# Side-chain preferences of an antibody Fv against a Dysgonomas DUF3347 protein

The surface that this antibody Fv covers on its target, a DUF3347 domain-containing protein from Dysgonomonas, is a largely nonpolar face formed by two helical stretches and the loop between them. Several threonines and a glutamate supply its polar groups, and the loop carries a proline.

Target sequence: MKAVDLRKSVVLVFTILLSSMAAFAQNDKRTEAAKEAATLLTNTMAESLDLTQDQKEAVAKYNTAYTMVLFTTTPLSDDMVKEFDSTLDTNLKGVLNDEQYTIWSEKKNDWLTIIKQKVPKEELPE

Starting design: VH: QVQLQQSGPRLVRPSQTLSLTCAISGDSVDGFQLAWSWIRQSPSRGLEWLGRTYYFLRWRNDYAVSVKSRITVNPDTSRNQFTLQLNSVTPEDTALYYCARDVYSPHTIYIWGQGTLVTVSS VL: QSALTQPASVSGSPGQSITISCTGTSSDVGFGNYVSWYQQHPDKAPKVLLYEVSKRRSGVSSRFSGSKSGNTASLTISGLQAEDQADYHCSSFTKDGTTVFGGGTKLTVL

Structure prediction before any mutation:
């Protein structure tokens, strides 16, 4: 069992966690959105590319890592997005066969545009 | 509880490489949204951020323009630490060097090591 | 030559309020809300007081507050106390992905 969350009384730990949770509340929502987006992308790829079970597991892992950084990094610059896209492409090339990778390359812009539309926007004061 | 322990030589000759190590406990050097920075402090220049390393799908680095040509910050996941290398040092590199845990979002340096005073002298 | 400009020193009497400025450019302080403030007592490492302009680190007194307008961020310390005597540093994340510090301000409590 992990250390009982700082070895403190439930009341004290709850008070401290509430303060920390408020600081991270936006990240929790972004994390959940990232996981949902990764599932959507993975299922789309599994159907369109005829992924094997082993490929689907590896693709899910790479897609989740991609959406996690994409959805939680602020500020999110165009250069960072290009770097994230390039890293995902490189990792997928190592999992997909040549035919699958060709299809991915043809469809990735459309698929990733849908994912990027799901990135939560940073709220700014009016 | 996160703690940072610095180590490295306190005297370095001009033109040599300054090397420092920061061991991390209570966190992982490849932790999500964490970054690991080196900062130095001198009476003439105050605090000066030098660079950071972080794992966003692969290892990445950001370096201050003033030292970019001479600096390397490297992670070591097997020892859970990160290092500073600053090449071709001069006496103007004499400073108190800190390692620190940086939080990439929201971009603040939450935890500082206690510092290592490095003197660059003949 | 620090990237951000702070006054070299500020003084105040116990109970008064003081404000320390931190002026940068549209590429750092003006770029976003990524300004932090650090307190440093003699022979100690800095510790963060405020981040994201105005958010306090857990355990930091509400006497410390922050604001920003354009390219200038401000740290205000109300109800000045003797233990507030320290050096104060501002920092900002930049649009180039680096971090820059101000030159520091020595606060003297008279």

All structures and outcomes here come from computational prediction, and none is measured. Residues are numbered sequentially along each chain, not by an antibody scheme. Each variant is compared with the working design, the best one up to that point.

In the starting model, heavy-chain CDR-H1 and CDR-H2 lie against the target helices, while CDR-H3 and the light chain meet the loop at target T73, T74 and P75.

## CDR-H2 on the helical face

Heavy-chain F56->Y gives a large predicted loss. The phenylalanine rests against target V69, T73, M80 and F84, whereas the tyrosine variant cannot be placed reliably on the target. Tyrosine adds only a hydroxyl, which suggests that this mostly nonpolar site lacks either room or a hydrogen-bond partner for it. F56 stays.

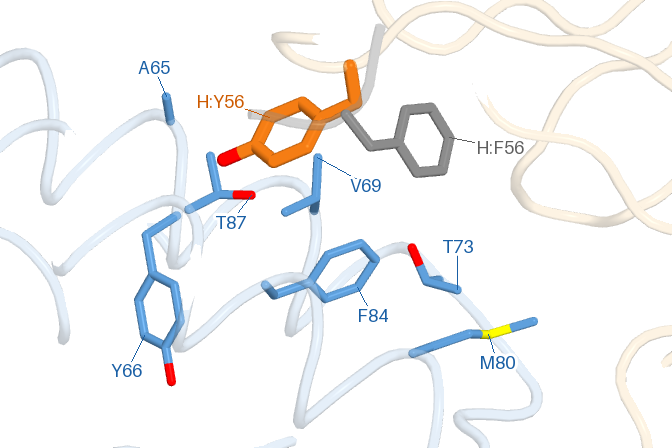
Heavy-chain F56->Y, with the old side chain in gray, the new one in orange and target residues, including V69, T73, M80 and F84, in blue. These views use one predicted model apiece and draw its polar contacts as dashes; a bond that most other predictions lack is treated as absent in the text.

The heavy-chain R58->F variant is predicted to bind much worse. Arginine forms a salt bridge with target E83, and no dependable binding geometry emerges with phenylalanine. An uncharged ring cannot pair with the carboxylate in the same way, which probably accounts for the loss, and R58 is retained.

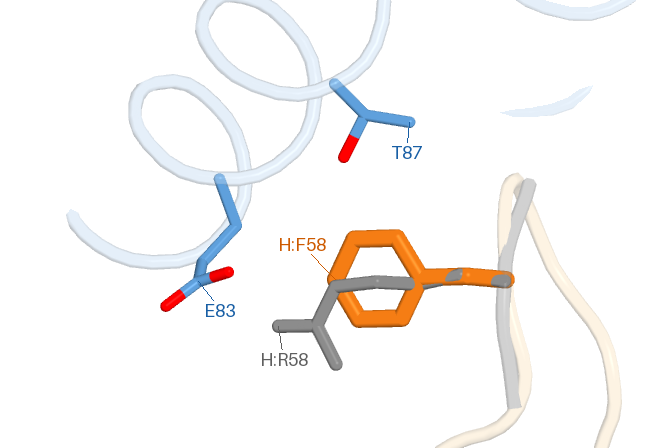
Heavy-chain R58->F, overlaid on the earlier design's pose, with target E83 and T87.

## CDR-L1 at the target loop

Predicted affinity decreases sharply with light-chain Y34->K. The tyrosine joins light-chain F31 and F93 around target P75, a suitable arrangement because aromatic faces associate well with proline rings. The lysine variant has no trustworthy placement, plausibly because a flexible, charged chain is a poor replacement for that flat surface.

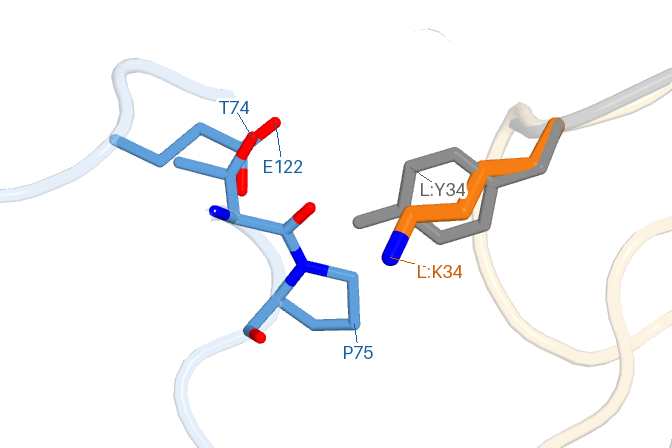
Light-chain Y34->K, superimposed on the earlier design's pose, near target T74, P75 and E122.

Light-chain Y34->V is also computed to be strongly unfavorable. The modelled complex is again too uncertain to assign contacts. Valine is nonpolar but short, so hydrophobicity alone appears insufficient to replace the ring against target P75. The working design keeps Y34.

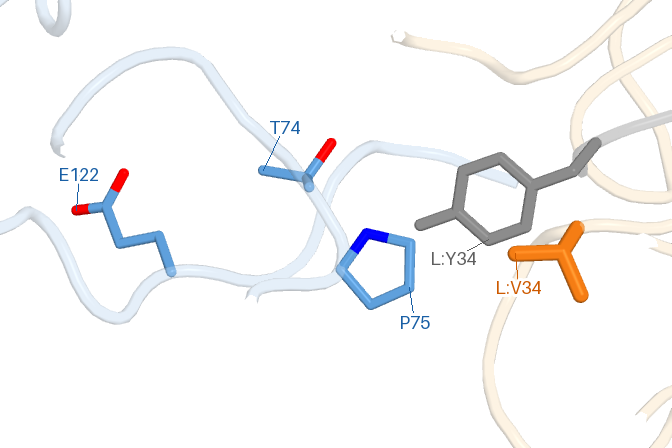
Light-chain Y34->V with target T74, P75 and E122.

## Nonpolar heavy-chain contacts with the helices

Heavy-chain F32->Y makes a far poorer predicted binder. This CDR-H1 phenylalanine lies against target M68 and T72, and with tyrosine the position of the Fv becomes uncertain. As at heavy-chain position 56, the hydroxyl may crowd the site or be costly to remove from water. The substitution is dropped.

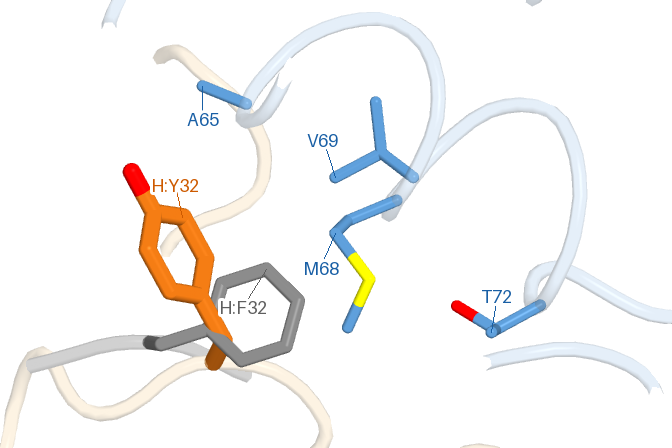
Heavy-chain F32->Y beside target A65, M68, V69 and T72.

Heavy-chain L57->M gives a large predicted gain. Leucine at this CDR-H2 position contacts target A65, Y66, V69, F84 and T87, spanning both helical stretches. Methionine keeps those partners and also reaches target L88, so its longer, unbranched side chain seems to fit deeper between the helices.

The Fv shifts as well. Heavy-chain R58 now touches target T87 and heavy-chain R60 hydrogen-bonds to it, while heavy-chain Y104 loses target M80 and heavy-chain H107 loses target P75. The gain may reflect this reseating along with the deeper reach. M57 is carried into the working design.

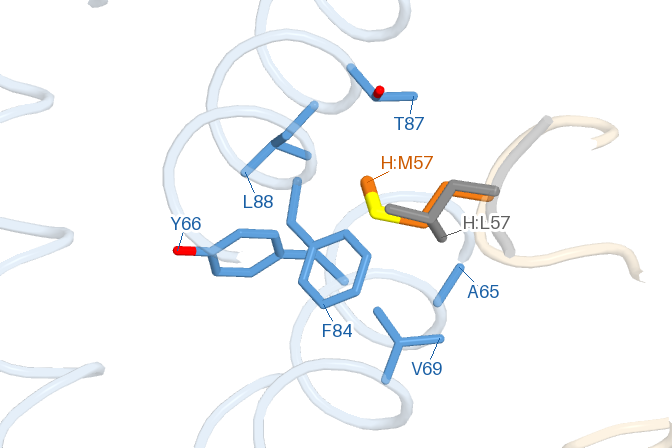
Heavy-chain L57->M among target A65, Y66, V69, F84, T87 and L88.

## Light-chain loops and the polar contact of CDR-H1

With light-chain E52->I, predicted affinity decreases greatly. This CDR-L2 glutamate has no consistent contact with the target, yet the isoleucine variant yields no reliable complex. Direct contacts do not explain the result, and E52 remains.

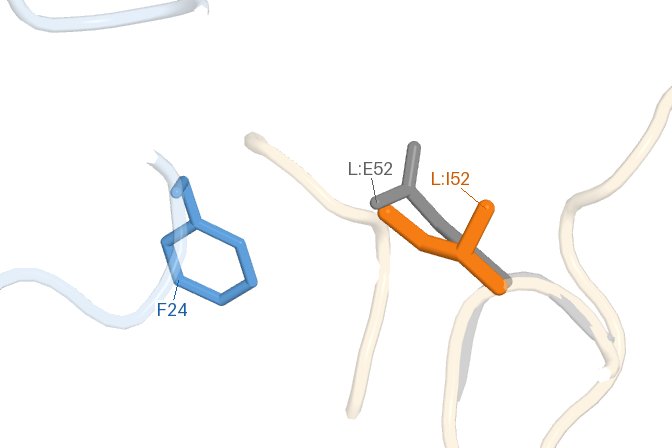
Light-chain E52->I, laid onto the earlier design's pose, with target F24.

Heavy-chain Q33->R is computed to be unfavorable. Glutamine hydrogen-bonds to target T72, whereas arginine only grazes target N27 and T72. The Fv moves, and the hydrogen bond from heavy-chain R60 to target T87 disappears. The longer, charged side chain apparently cannot reproduce the geometry of the amide, so Q33 is kept.

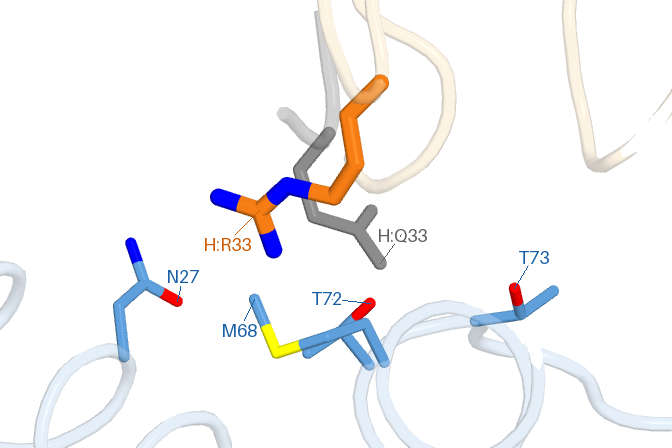
Heavy-chain Q33->R with target N27, M68, T72 and T73.

The light-chain Y34->L variant is predicted to bind much worse and is set aside. Its placement is too uncertain to show whether leucine reaches target P75 as tyrosine does. Together with lysine and valine, this points to a need for the ring or its hydroxyl, although no other aromatic residue is tested here.

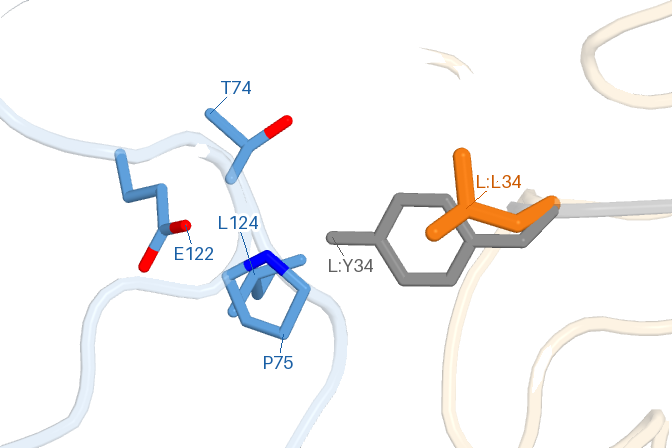
Light-chain Y34->L, overlaid on the earlier design's pose, near target T74, P75, E122 and L124.

## Heavy-chain residues around target T72 and T73

Heavy-chain F56->Y, now made alongside M57, again brings a large predicted loss. In the working design the phenylalanine contacts target V69, T73 and F84, and the variant has no well-defined binding mode. The neighboring methionine does not seem to make the hydroxyl acceptable, and F56 stays.

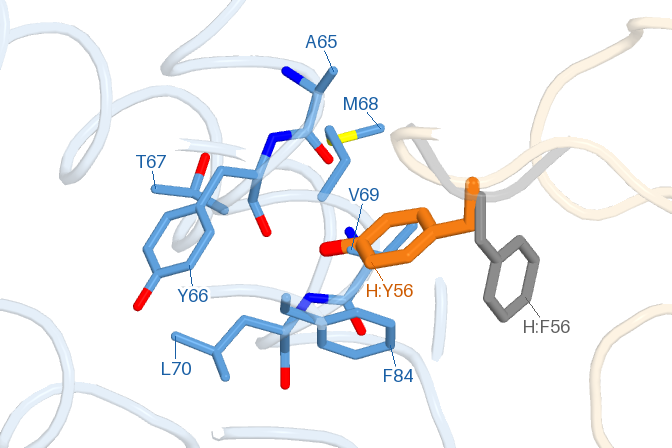
Heavy-chain F56->Y, superimposed on the earlier design's pose, with target residues including Y66, V69, L70 and F84.

Heavy-chain Q33->N produces a far poorer predicted binder. Where glutamine bonds to target T72, the asparagine variant offers no credible interface to inspect. Asparagine keeps the amide but is one methylene shorter, which suggests that reach matters as well as chemistry.

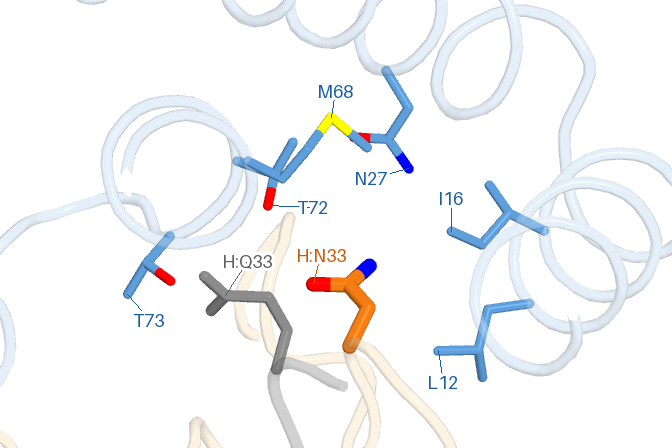
Heavy-chain Q33->N with target residues including N27, M68, T72 and T73.

Predicted affinity also decreases steeply with heavy-chain Q33->E, and the Fv is not placed with confidence. Glutamate matches glutamine in length, but it is negatively charged and its side chain cannot donate a hydrogen bond to target T72. The position therefore appears to favor a neutral amide at a particular distance, and glutamine remains.

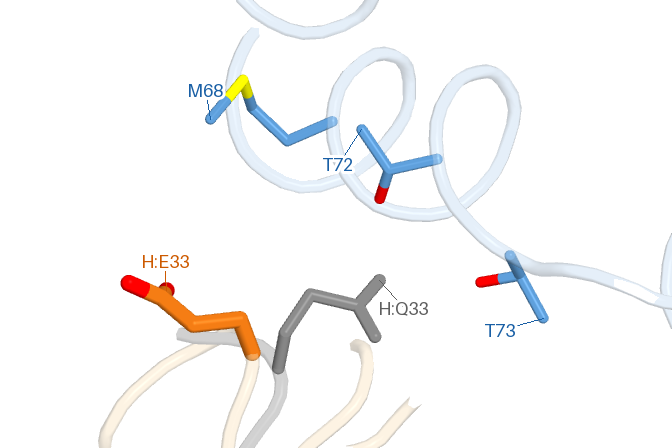
Heavy-chain Q33->E, laid onto the earlier design's pose, beside target M68, T72 and T73.

Heavy-chain Y104->H is computed to be highly unfavorable. This CDR-H3 tyrosine leans on target T73, while the contacts of histidine cannot be read from the uncertain model. A smaller, more polar ring may cover the threonine less well. Y104 is retained.

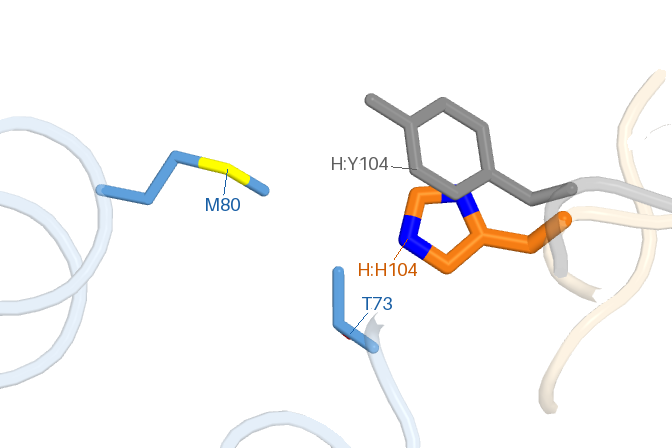
Heavy-chain Y104->H, overlaid on the earlier design's pose, with target T73 and M80.

A large predicted loss follows heavy-chain F32->K. The phenylalanine sits against target T31, M68 and T72 in the working design, and the lysine variant lacks a dependable orientation. Both lysine and tyrosine bring a polar group to this position, consistent with a preference for a plain nonpolar ring, so F32 is kept.

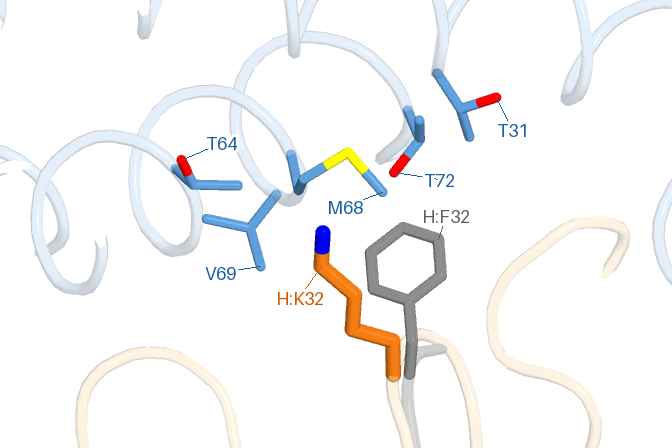
Heavy-chain F32->K, superimposed on the earlier design's pose, with target T31, T64, M68, V69 and T72.

## The CDR-H3 base and CDR-H1

Predicted affinity increases greatly with heavy-chain Y110->D. Neither residue contacts the target consistently, but the Fv shifts and heavy-chain H107 regains its contact with target P75, so the effect is probably indirect. Aspartate is common at this position at the base of CDR-H3, where it often supports the loop's shape, although the contacts do not establish that mechanism here. D110 joins M57 in the working design.

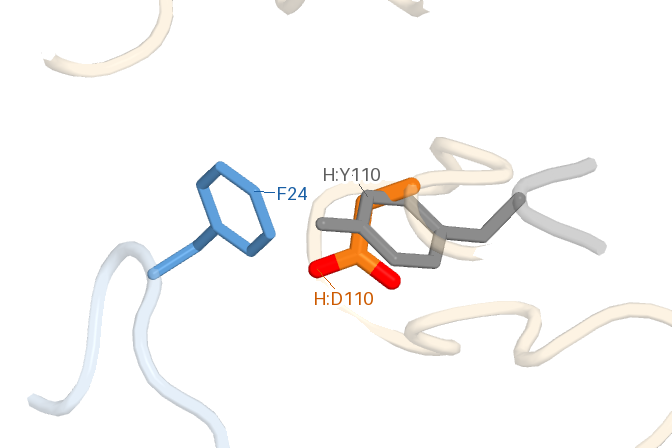
Heavy-chain Y110->D with target F24.

The heavy-chain Q33->G variant is predicted to bind much worse. Glutamine now hydrogen-bonds to target T72 and T73, and glycine makes no persistent contact. In the shifted complex, heavy-chain F56 loses target T73 and F84, and heavy-chain Y104 loses target T73. Heavy-chain S105 gains a hydrogen bond to the backbone of target T72, and light-chain Y34 meets target T74, but these evidently do not compensate. Q33 seems to help hold the nearby aromatic residues in register, and it stays.

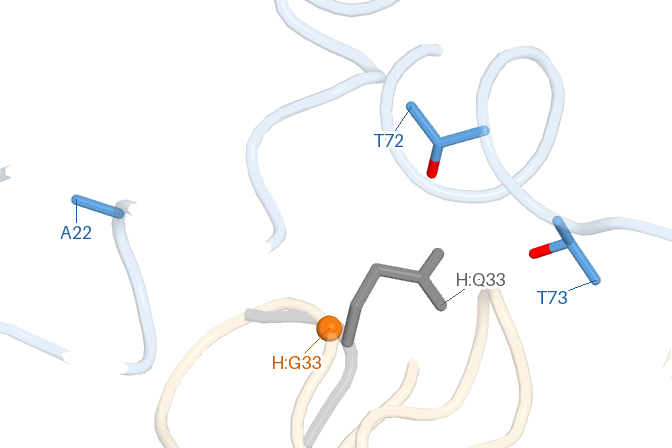
Heavy-chain Q33->G with target A22, T72 and T73.

## The whole interface

The best design overall carries heavy-chain L57->M and Y110->D. It is a far better predicted binder than the starting design, and its interface is modelled with confidence.

Final design: VH: QVQLQQSGPRLVRPSQTLSLTCAISGDSVDGFQLAWSWIRQSPSRGLEWLGRTYYFMRWRNDYAVSVKSRITVNPDTSRNQFTLQLNSVTPEDTALYYCARDVYSPHTIDIWGQGTLVTVSS VL: QSALTQPASVSGSPGQSITISCTGTSSDVGFGNYVSWYQQHPDKAPKVLLYEVSKRRSGVSSRFSGSKSGNTASLTISGLQAEDQADYHCSSFTKDGTTVFGGGTKLTVL

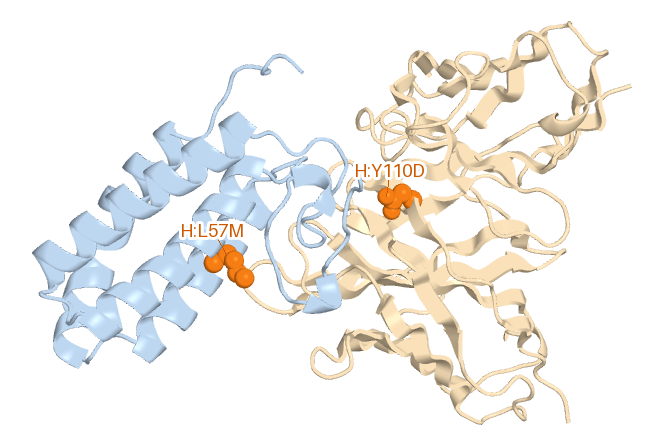
The whole final complex, with the target in pale blue, the binder in pale orange and the side chains that differ from the start, heavy-chain M57 and D110, as orange spheres.

On the target helices, the predictions favor nonpolar heavy-chain side chains: phenylalanine at 32 against target M68, phenylalanine at 56 against target V69 and F84, and methionine at 57 reaching target L88. They also favor closely matched polar partners, with heavy-chain Q33 bonding to target T72 and T73 and heavy-chain R58 pairing with target E83. At the target loop they favor tyrosine at heavy-chain 104 and light-chain 34, against target T73 and P75 respectively. Acidic residues are preferred at heavy-chain 110 and light-chain 52, despite having no lasting target contact.

Other modelled contacts are not tested by substitution. Heavy-chain R60 engages target E83, F84 and T87, heavy-chain S105 and H107 bond to the backbone of target T74, and heavy-chain V103, P106 and T108 lie against target F24. Light-chain F31 and F93 complete the aromatic cluster around target P75.

The predictions argue against adding a hydroxyl to heavy-chain F32 or F56, placing lysine at heavy-chain 32, changing the length or charge of heavy-chain Q33, trading the salt bridge of heavy-chain R58 for a nonpolar ring, and replacing the loop-facing tyrosines with smaller or nonaromatic side chains.